# Fitting a minibinder to a charged face of a BlaI-family regulator

Arginine and lysine pose a double problem for a binder: their charged tips favor water or acidic partners, while their long stems can rest against hydrophobic groups. The site considered here, on a BlaI/MecI/CopY family transcriptional regulator from Clostridia, mixes these residues with small side chains and a few acids.

Target sequence: MSRNHFNELSPCEALIMKLIWEAPQDIPVQELIDQLRDDYGKEYARTTVVTFVGKLKDKRFVDTYRKGKSAFIHPLRSEEEYRRQLLKEEADFWFNGKAVDMVASICESQKLEDDEIKRIKKILNGLNK

The starting 63-residue helical minibinder: MTKADIEAMLEQAYAKAGDLDEFIEDAFEILDRAEREIEDEDELDEIFAYYLELYDELERELQ

Computed backbone of the complex, before any changes:
Amino acid sequence: MSRNHFNELSPCEALIMKLIWEAPQDIPVQELIDQLRDDYGKEYARTTVVTFVGKLKDKRFVDTYRKGKSAFIHPLRSEEEYRRQLLKEEADFWFNGKAVDMVASICESQKLEDDEIKRIKKILNGLNK
Amino acid sequence: MTKADIEAMLEQAYAKAGDLDEFIEDAFEILDRAEREIEDEDELDEIFAYYLELYDELERELQ
Repeated sequence: MSRNHFNELSPCEALIMKLIWEAPQDIPVQELIDQLRDDYGKEYARTTVVTFVGKLKDKRFVDTYRKGKSAFIHPLRSEEEYRRQLLKEEADFWFNGKAVDMVASICESQKLEDDEIKRIKKILNGLNK
Repeated sequence: MTKADIEAMLEQAYAKAGDLDEFIEDAFEILDRAEREIEDEDELDEIFAYYLELYDELERELQ
């Protein structure tokens, strides 16, 4: 049976997905290469970036298609969906699926500001009927 | 070495591959060579897009 997973994406894969998710539309591979270099100082060869894209395709995070002369990258999962899945897996592993214990741990470990506490209370009130 | 030469090499690797890992490994050397020898960025874009299409086709055939 599946077990909790601490991180489905490697650090480089996560960085690439961040760029793809932040793009307002599907981006060509060359733009991904340029942004890795320009925004994060990662000067990867084209072959290296395409290999990472292949790993992401295998993990069902992205699909690619040809548009004109270039390959474009389309995300198959939203960043919000990925974050929810990651939090669920961490809650299952560290807190035996008891989300209240995870929330308590976060509140105890964080220096929450008053407006953040008010937001949390509002969210919780929305869950109750 | 031309774009057509590179694409023919990718097609041979595709036809020969018994699984996806074999194709990826063989294609890596072909693509690395293409990156060094092809100066035209549009041609490189086309080569890498073609590789990804072959990747998808092989994956579908095996799965």

All structures were computed, and each binding outcome reflects how a structure prediction model rated the interface, with nothing measured. Every design was built on the current lead, initially the starting sequence, and its changes were kept only if it took over that role.

## 1. Y50K

With Y50K, the binder was predicted to bind far worse. Tyr50, on its third helix, had only grazed target Arg66, and the lysine version could not be placed reliably. A positive charge near arginine may be unfavorable, but so slight a contact explains little.

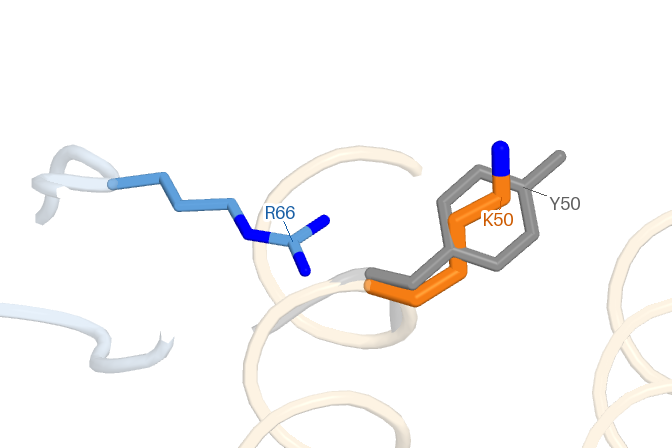
Y50K beside target Arg66, with the old side chain gray, the new one orange and target residues blue. The close-ups each come from a single predicted structure, whose polar contacts are dashed; the description keeps to bonds found in a majority of the models.

## 2. L44Q and A49Q

Pairing L44Q with A49Q also made predicted binding much worse. On the binder's third helix, Leu44 had brushed target Arg46 and Ala49 had nestled against target Ala71. No dependable pose emerged. Glutamine may be too large or polar for the alanine's spot, though either change could be responsible.

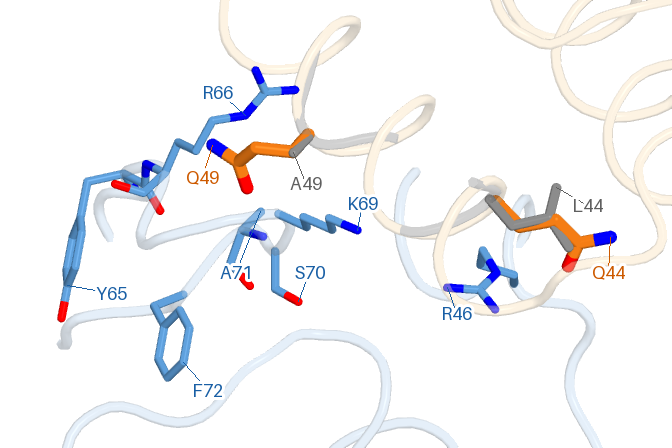
L44Q and A49Q overlaid on the earlier pose, near target Arg46, Arg66 and Ala71.

## 3. E35S

The E35S design was predicted to bind far worse. From the binder's second helix, Glu35 had lain against target Ala45 and Arg46, hydrogen bonding to the backbones of target Arg46 and Thr47 and to that threonine's side chain. Serine is probably too short to reach, and the binder's position became uncertain.

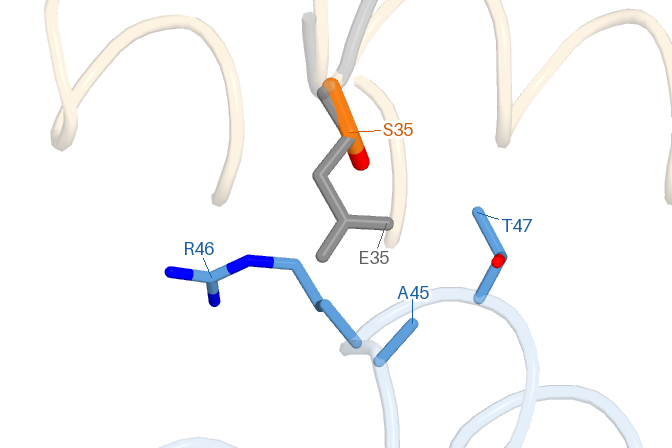
E35S with target Ala45, Arg46 and Thr47.

## 4. D45H

D45H was predicted to bind better and became the current lead. On the binder's third helix, Asp45 had formed a salt bridge with target Arg46, whereas histidine only skimmed target Gln30, Arg46, Lys69 and Ser70. Binder Glu35 gained a salt bridge to that arginine, giving up its backbone hydrogen bonds and its contact with target Ala45. One acid seems to have covered for another, though the exchange does not clearly explain the gain.

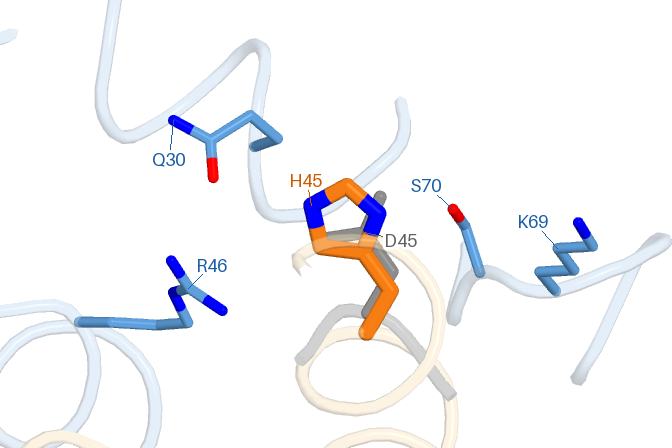
D45H among target Gln30, Arg46, Lys69 and Ser70.

## 5. D21S and Y55F

Predicted binding was much worse after D21S and Y55F. The binder's second-helix Asp21 had no lasting target contact, while its third-helix Tyr55 had touched target Gly54 and Lys57 and hydrogen bonded to the glycine's backbone. The new design had no reliable pose, and the two effects could not be separated.

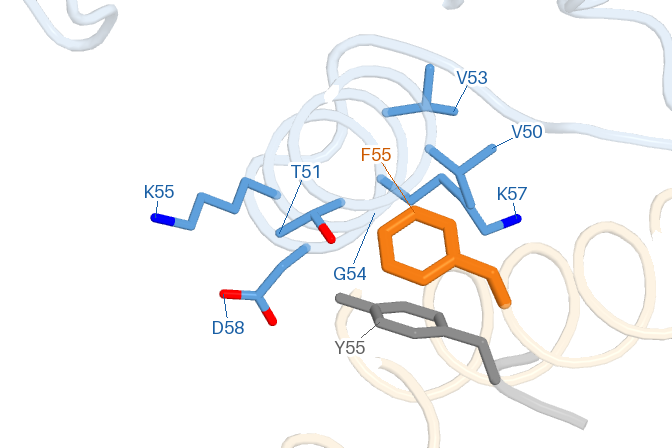
Y55F overlaid on the earlier pose, near target Gly54, Lys57 and Asp58.

## 6. I24A and L44Y

Together, I24A and L44Y gave a design expected to bind far worse. Binder Ile24, on the second helix, had lightly touched target Thr51, and binder Leu44 had rested on target Arg46. Shrinking one side chain or enlarging the other may have upset the packing, but there was no trustworthy complex to inspect.

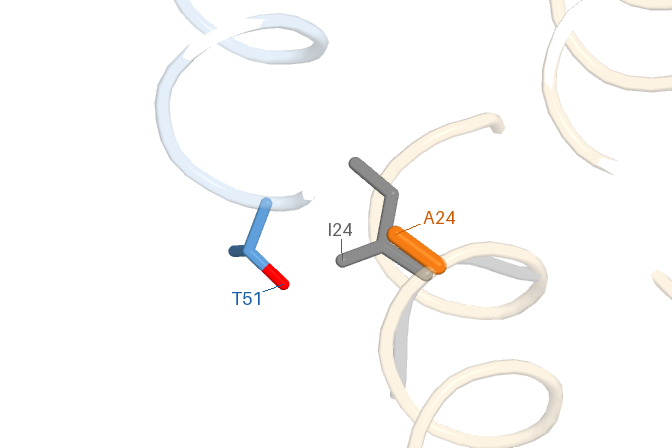
I24A overlaid on the earlier pose, beside target Thr51.

## 7. L31V, E41D and A49L

The combination of L31V, E41D and A49L was predicted to bind much worse. The binder's second-helix Leu31 had grazed target Thr47, its third-helix Glu41 had paired with target Arg46, and its Ala49 had met target Ala71. A shorter acid or crowding at the alanine's spot could each explain why no clear pose was found.

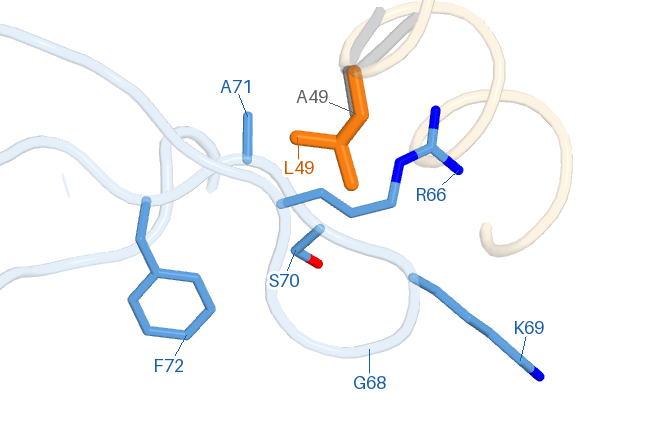
A49L overlaid on the earlier pose, near target Arg66, Ser70 and Ala71.

## 8. F28Y, E46W and E59Q

F28Y, E46W and E59Q produced better predicted binding, and all three entered the current lead. On the binder's second helix, Tyr28 kept the ring contact with target Thr47 and added a hydrogen bond to target Thr48. On its third, Trp46 preserved the packing and backbone hydrogen bond with target Lys69, and also lay against target Arg66, with a backbone hydrogen bond to it.

Farther along, binder Gln59 gave up a salt bridge with target Arg60 but replaced a like-charge encounter with target Asp58 with a hydrogen bond. Broader packing and reduced repulsion are both plausible benefits, though no change was tested alone.

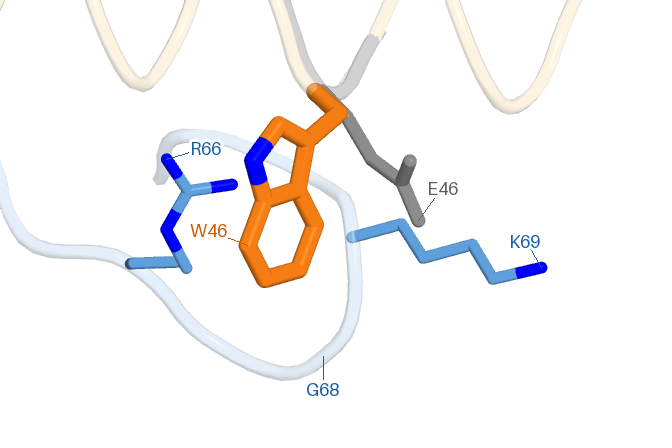
E46W with target Arg66, Gly68 and Lys69.

## 9. I24N, E41D and F48L

With I24N, E41D and F48L, modelled binding became far worse. Binder Phe48 had spanned target Arg46, Thr47 and Val50, a patch that leucine may cover poorly. The binder's faint Ile24 contact with target Thr51 and its Glu41 salt bridge were also at stake, and the uncertain pose left the cause open.

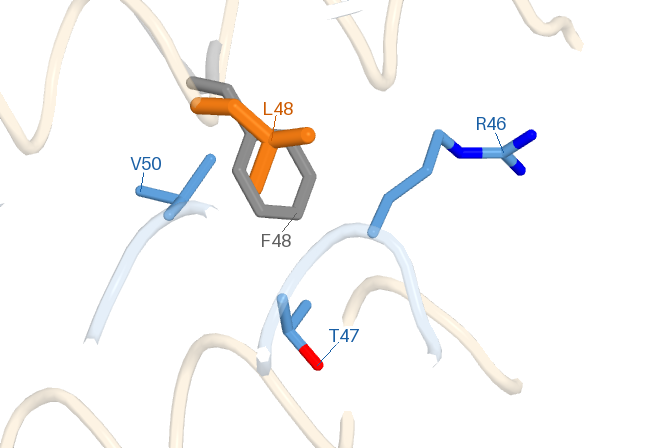
F48L with target Arg46, Thr47 and Val50.

## 10. L31V, F48M and L52D

A design carrying L31V, F48M and L52D was predicted to bind much worse. Binder Leu52 had sat among target Val50, Lys57 and Thr64, where a partly buried aspartate would probably be costly. The other changes altered binder Leu31 and Phe48, both previously against target Thr47, and may have contributed to the loss of a reliable pose.

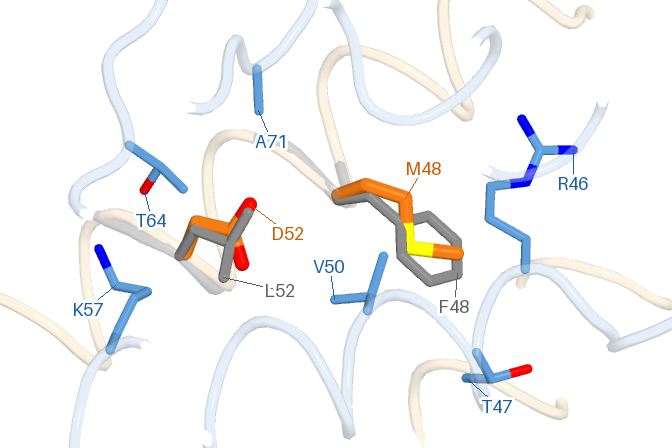
L52D and F48M overlaid on the earlier pose, near target Arg46, Val50, Lys57 and Thr64.

## 11. Y14K and Y55F

With Y14K and Y55F, the binder was predicted to bind far better, making this the current lead. Position 14, on its first helix, had no lasting target contact before or after. Binder Phe55 lost tyrosine's hydrogen bond but stayed against target Gly54 and Lys57 and also reached target Asp58. Elsewhere, binder Gln59 settled against target Arg60, while the hydrogen bonds to target Thr48 and Asp58 disappeared.

The hydroxyl thus appeared dispensable, which casts suspicion on D21S in design 5, although the backgrounds differed. These contacts do not account for so large a gain, and Y14K may have contributed.

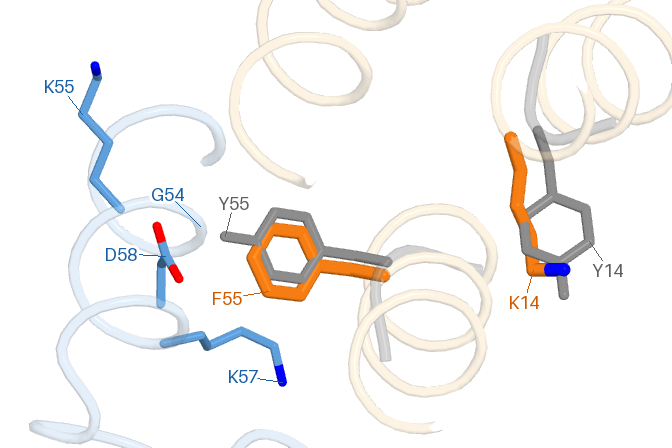
Y55F and Y14K, shown with target Gly54, Lys55, Lys57 and Asp58.

## 12. Y50D and D56Y

Y50D with D56Y made expected binding far worse. The binder's third-helix Asp56 had formed a salt bridge with target Lys57, despite lying near target Asp63, while its Tyr50 had brushed target Arg66. Losing either the bridge or that ring might explain why the binder found no settled position.

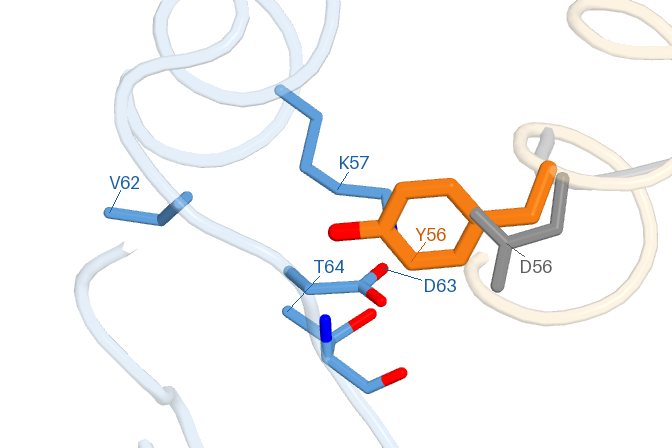
D56Y overlaid on the earlier pose, near target Lys57 and Asp63.

## 13. E41D and L44W

After E41D and L44W, the binder was predicted to bind much worse. Both positions had engaged target Arg46, the glutamate through charge and the leucine through packing. A shorter acid may fall short, or tryptophan may crowd the arginine, but the pose was too uncertain to tell.

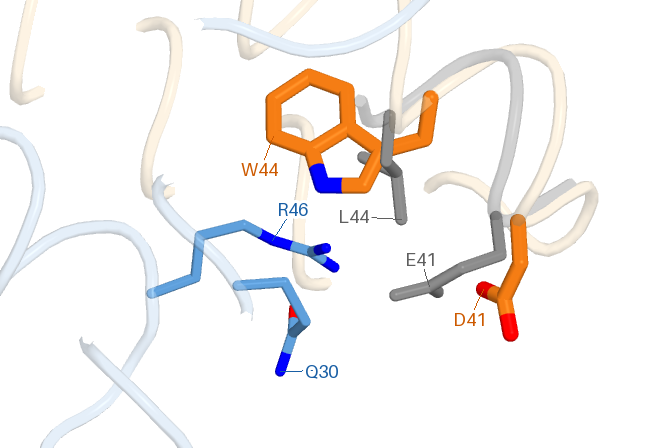
E41D and L44W overlaid on the earlier pose, near target Gln30 and Arg46.

## 14. W46D and F55Y

The pair W46D and F55Y led to far worse predicted binding. Binder Asp46 retained the contacts with target Lys69 and made a backbone hydrogen bond to target Arg66, but lacked tryptophan's packing on that arginine. Binder Tyr55 regained its hydrogen bond to target Gly54 while losing touch with target Asp58. Taken together, the changes suggest that packing mattered more here than added hydrogen bonds.

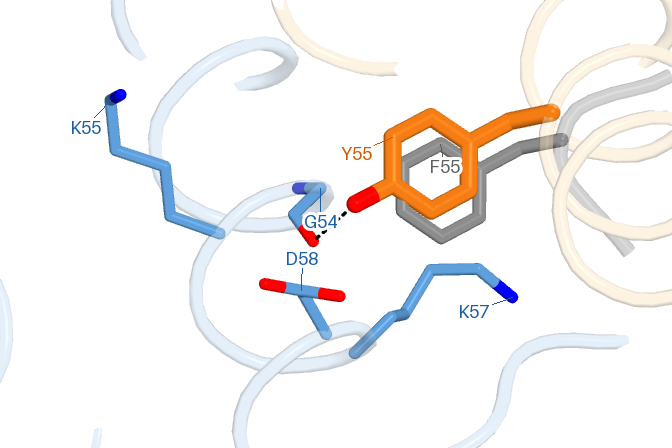
F55Y with target Gly54, Lys55, Lys57 and Asp58.

## 15. L31F

L31F was predicted to bind far worse. Where binder Leu31 had only skimmed target Thr47, phenylalanine pressed against target Thr47 and Val50. However, binder His45, Phe48 and Leu52 lost their packing with target Gln30, Thr47 and Val50, respectively. The larger ring may have wedged the third helix away.

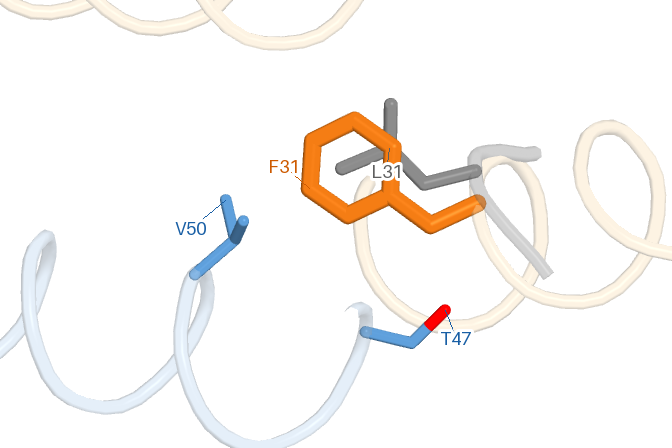
L31F beside target Thr47 and Val50.

## 16. I24V and Y28H

I24V and Y28H left predicted binding about the same, so the current lead stood. Binder Val24 still grazed target Thr51, though no longer target Gly54 or Lys55. Binder His28 stayed on target Thr47 and hydrogen bonded to target Thr51. Gains elsewhere, including binder Asp32 meeting target Thr47, may have offset lost packing at target Asp58 and Arg60.

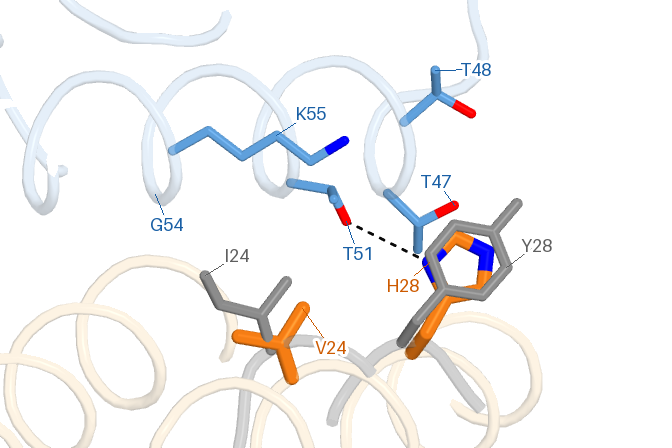
Y28H and I24V near target Thr47, Thr48 and Thr51.

## What the target asks of a binder

Design 11 was the best overall, predicted to bind far better than the start and with a confidently modelled interface. It carried Y14K, F28Y, D45H, E46W, Y55F and E59Q.

Final sequence: MTKADIEAMLEQAKAKAGDLDEFIEDAYEILDRAEREIEDEDELHWIFAYYLELFDELQRELQ

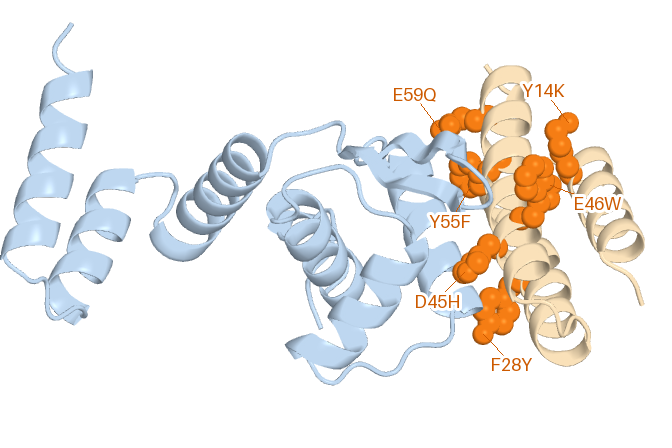
The final complex, with the target pale blue, the binder pale orange and side chains that differ from the start as orange spheres.

The predictions favor a binder whose third helix presents a largely hydrophobic face: Trp46 against target Arg66 and Lys69, Phe48 and Leu52 around target Val50, a small Ala49 opposite target Ala71, and Phe55 over target Gly54. Acids border that face, with binder Glu35 and Glu41 reaching target Arg46, and binder Asp56 meeting target Lys57. A ring at binder position 28 covers target Thr47. Most of these preferences are inferred from grouped changes and remain tentative.

The single changes give the firmest guidance. On the binder, the predictions favor histidine over aspartate at 45, a long acid over serine at 35, and tyrosine over lysine at 50. They also favor avoiding a bulky ring at 31, where new contacts came at the expense of existing ones.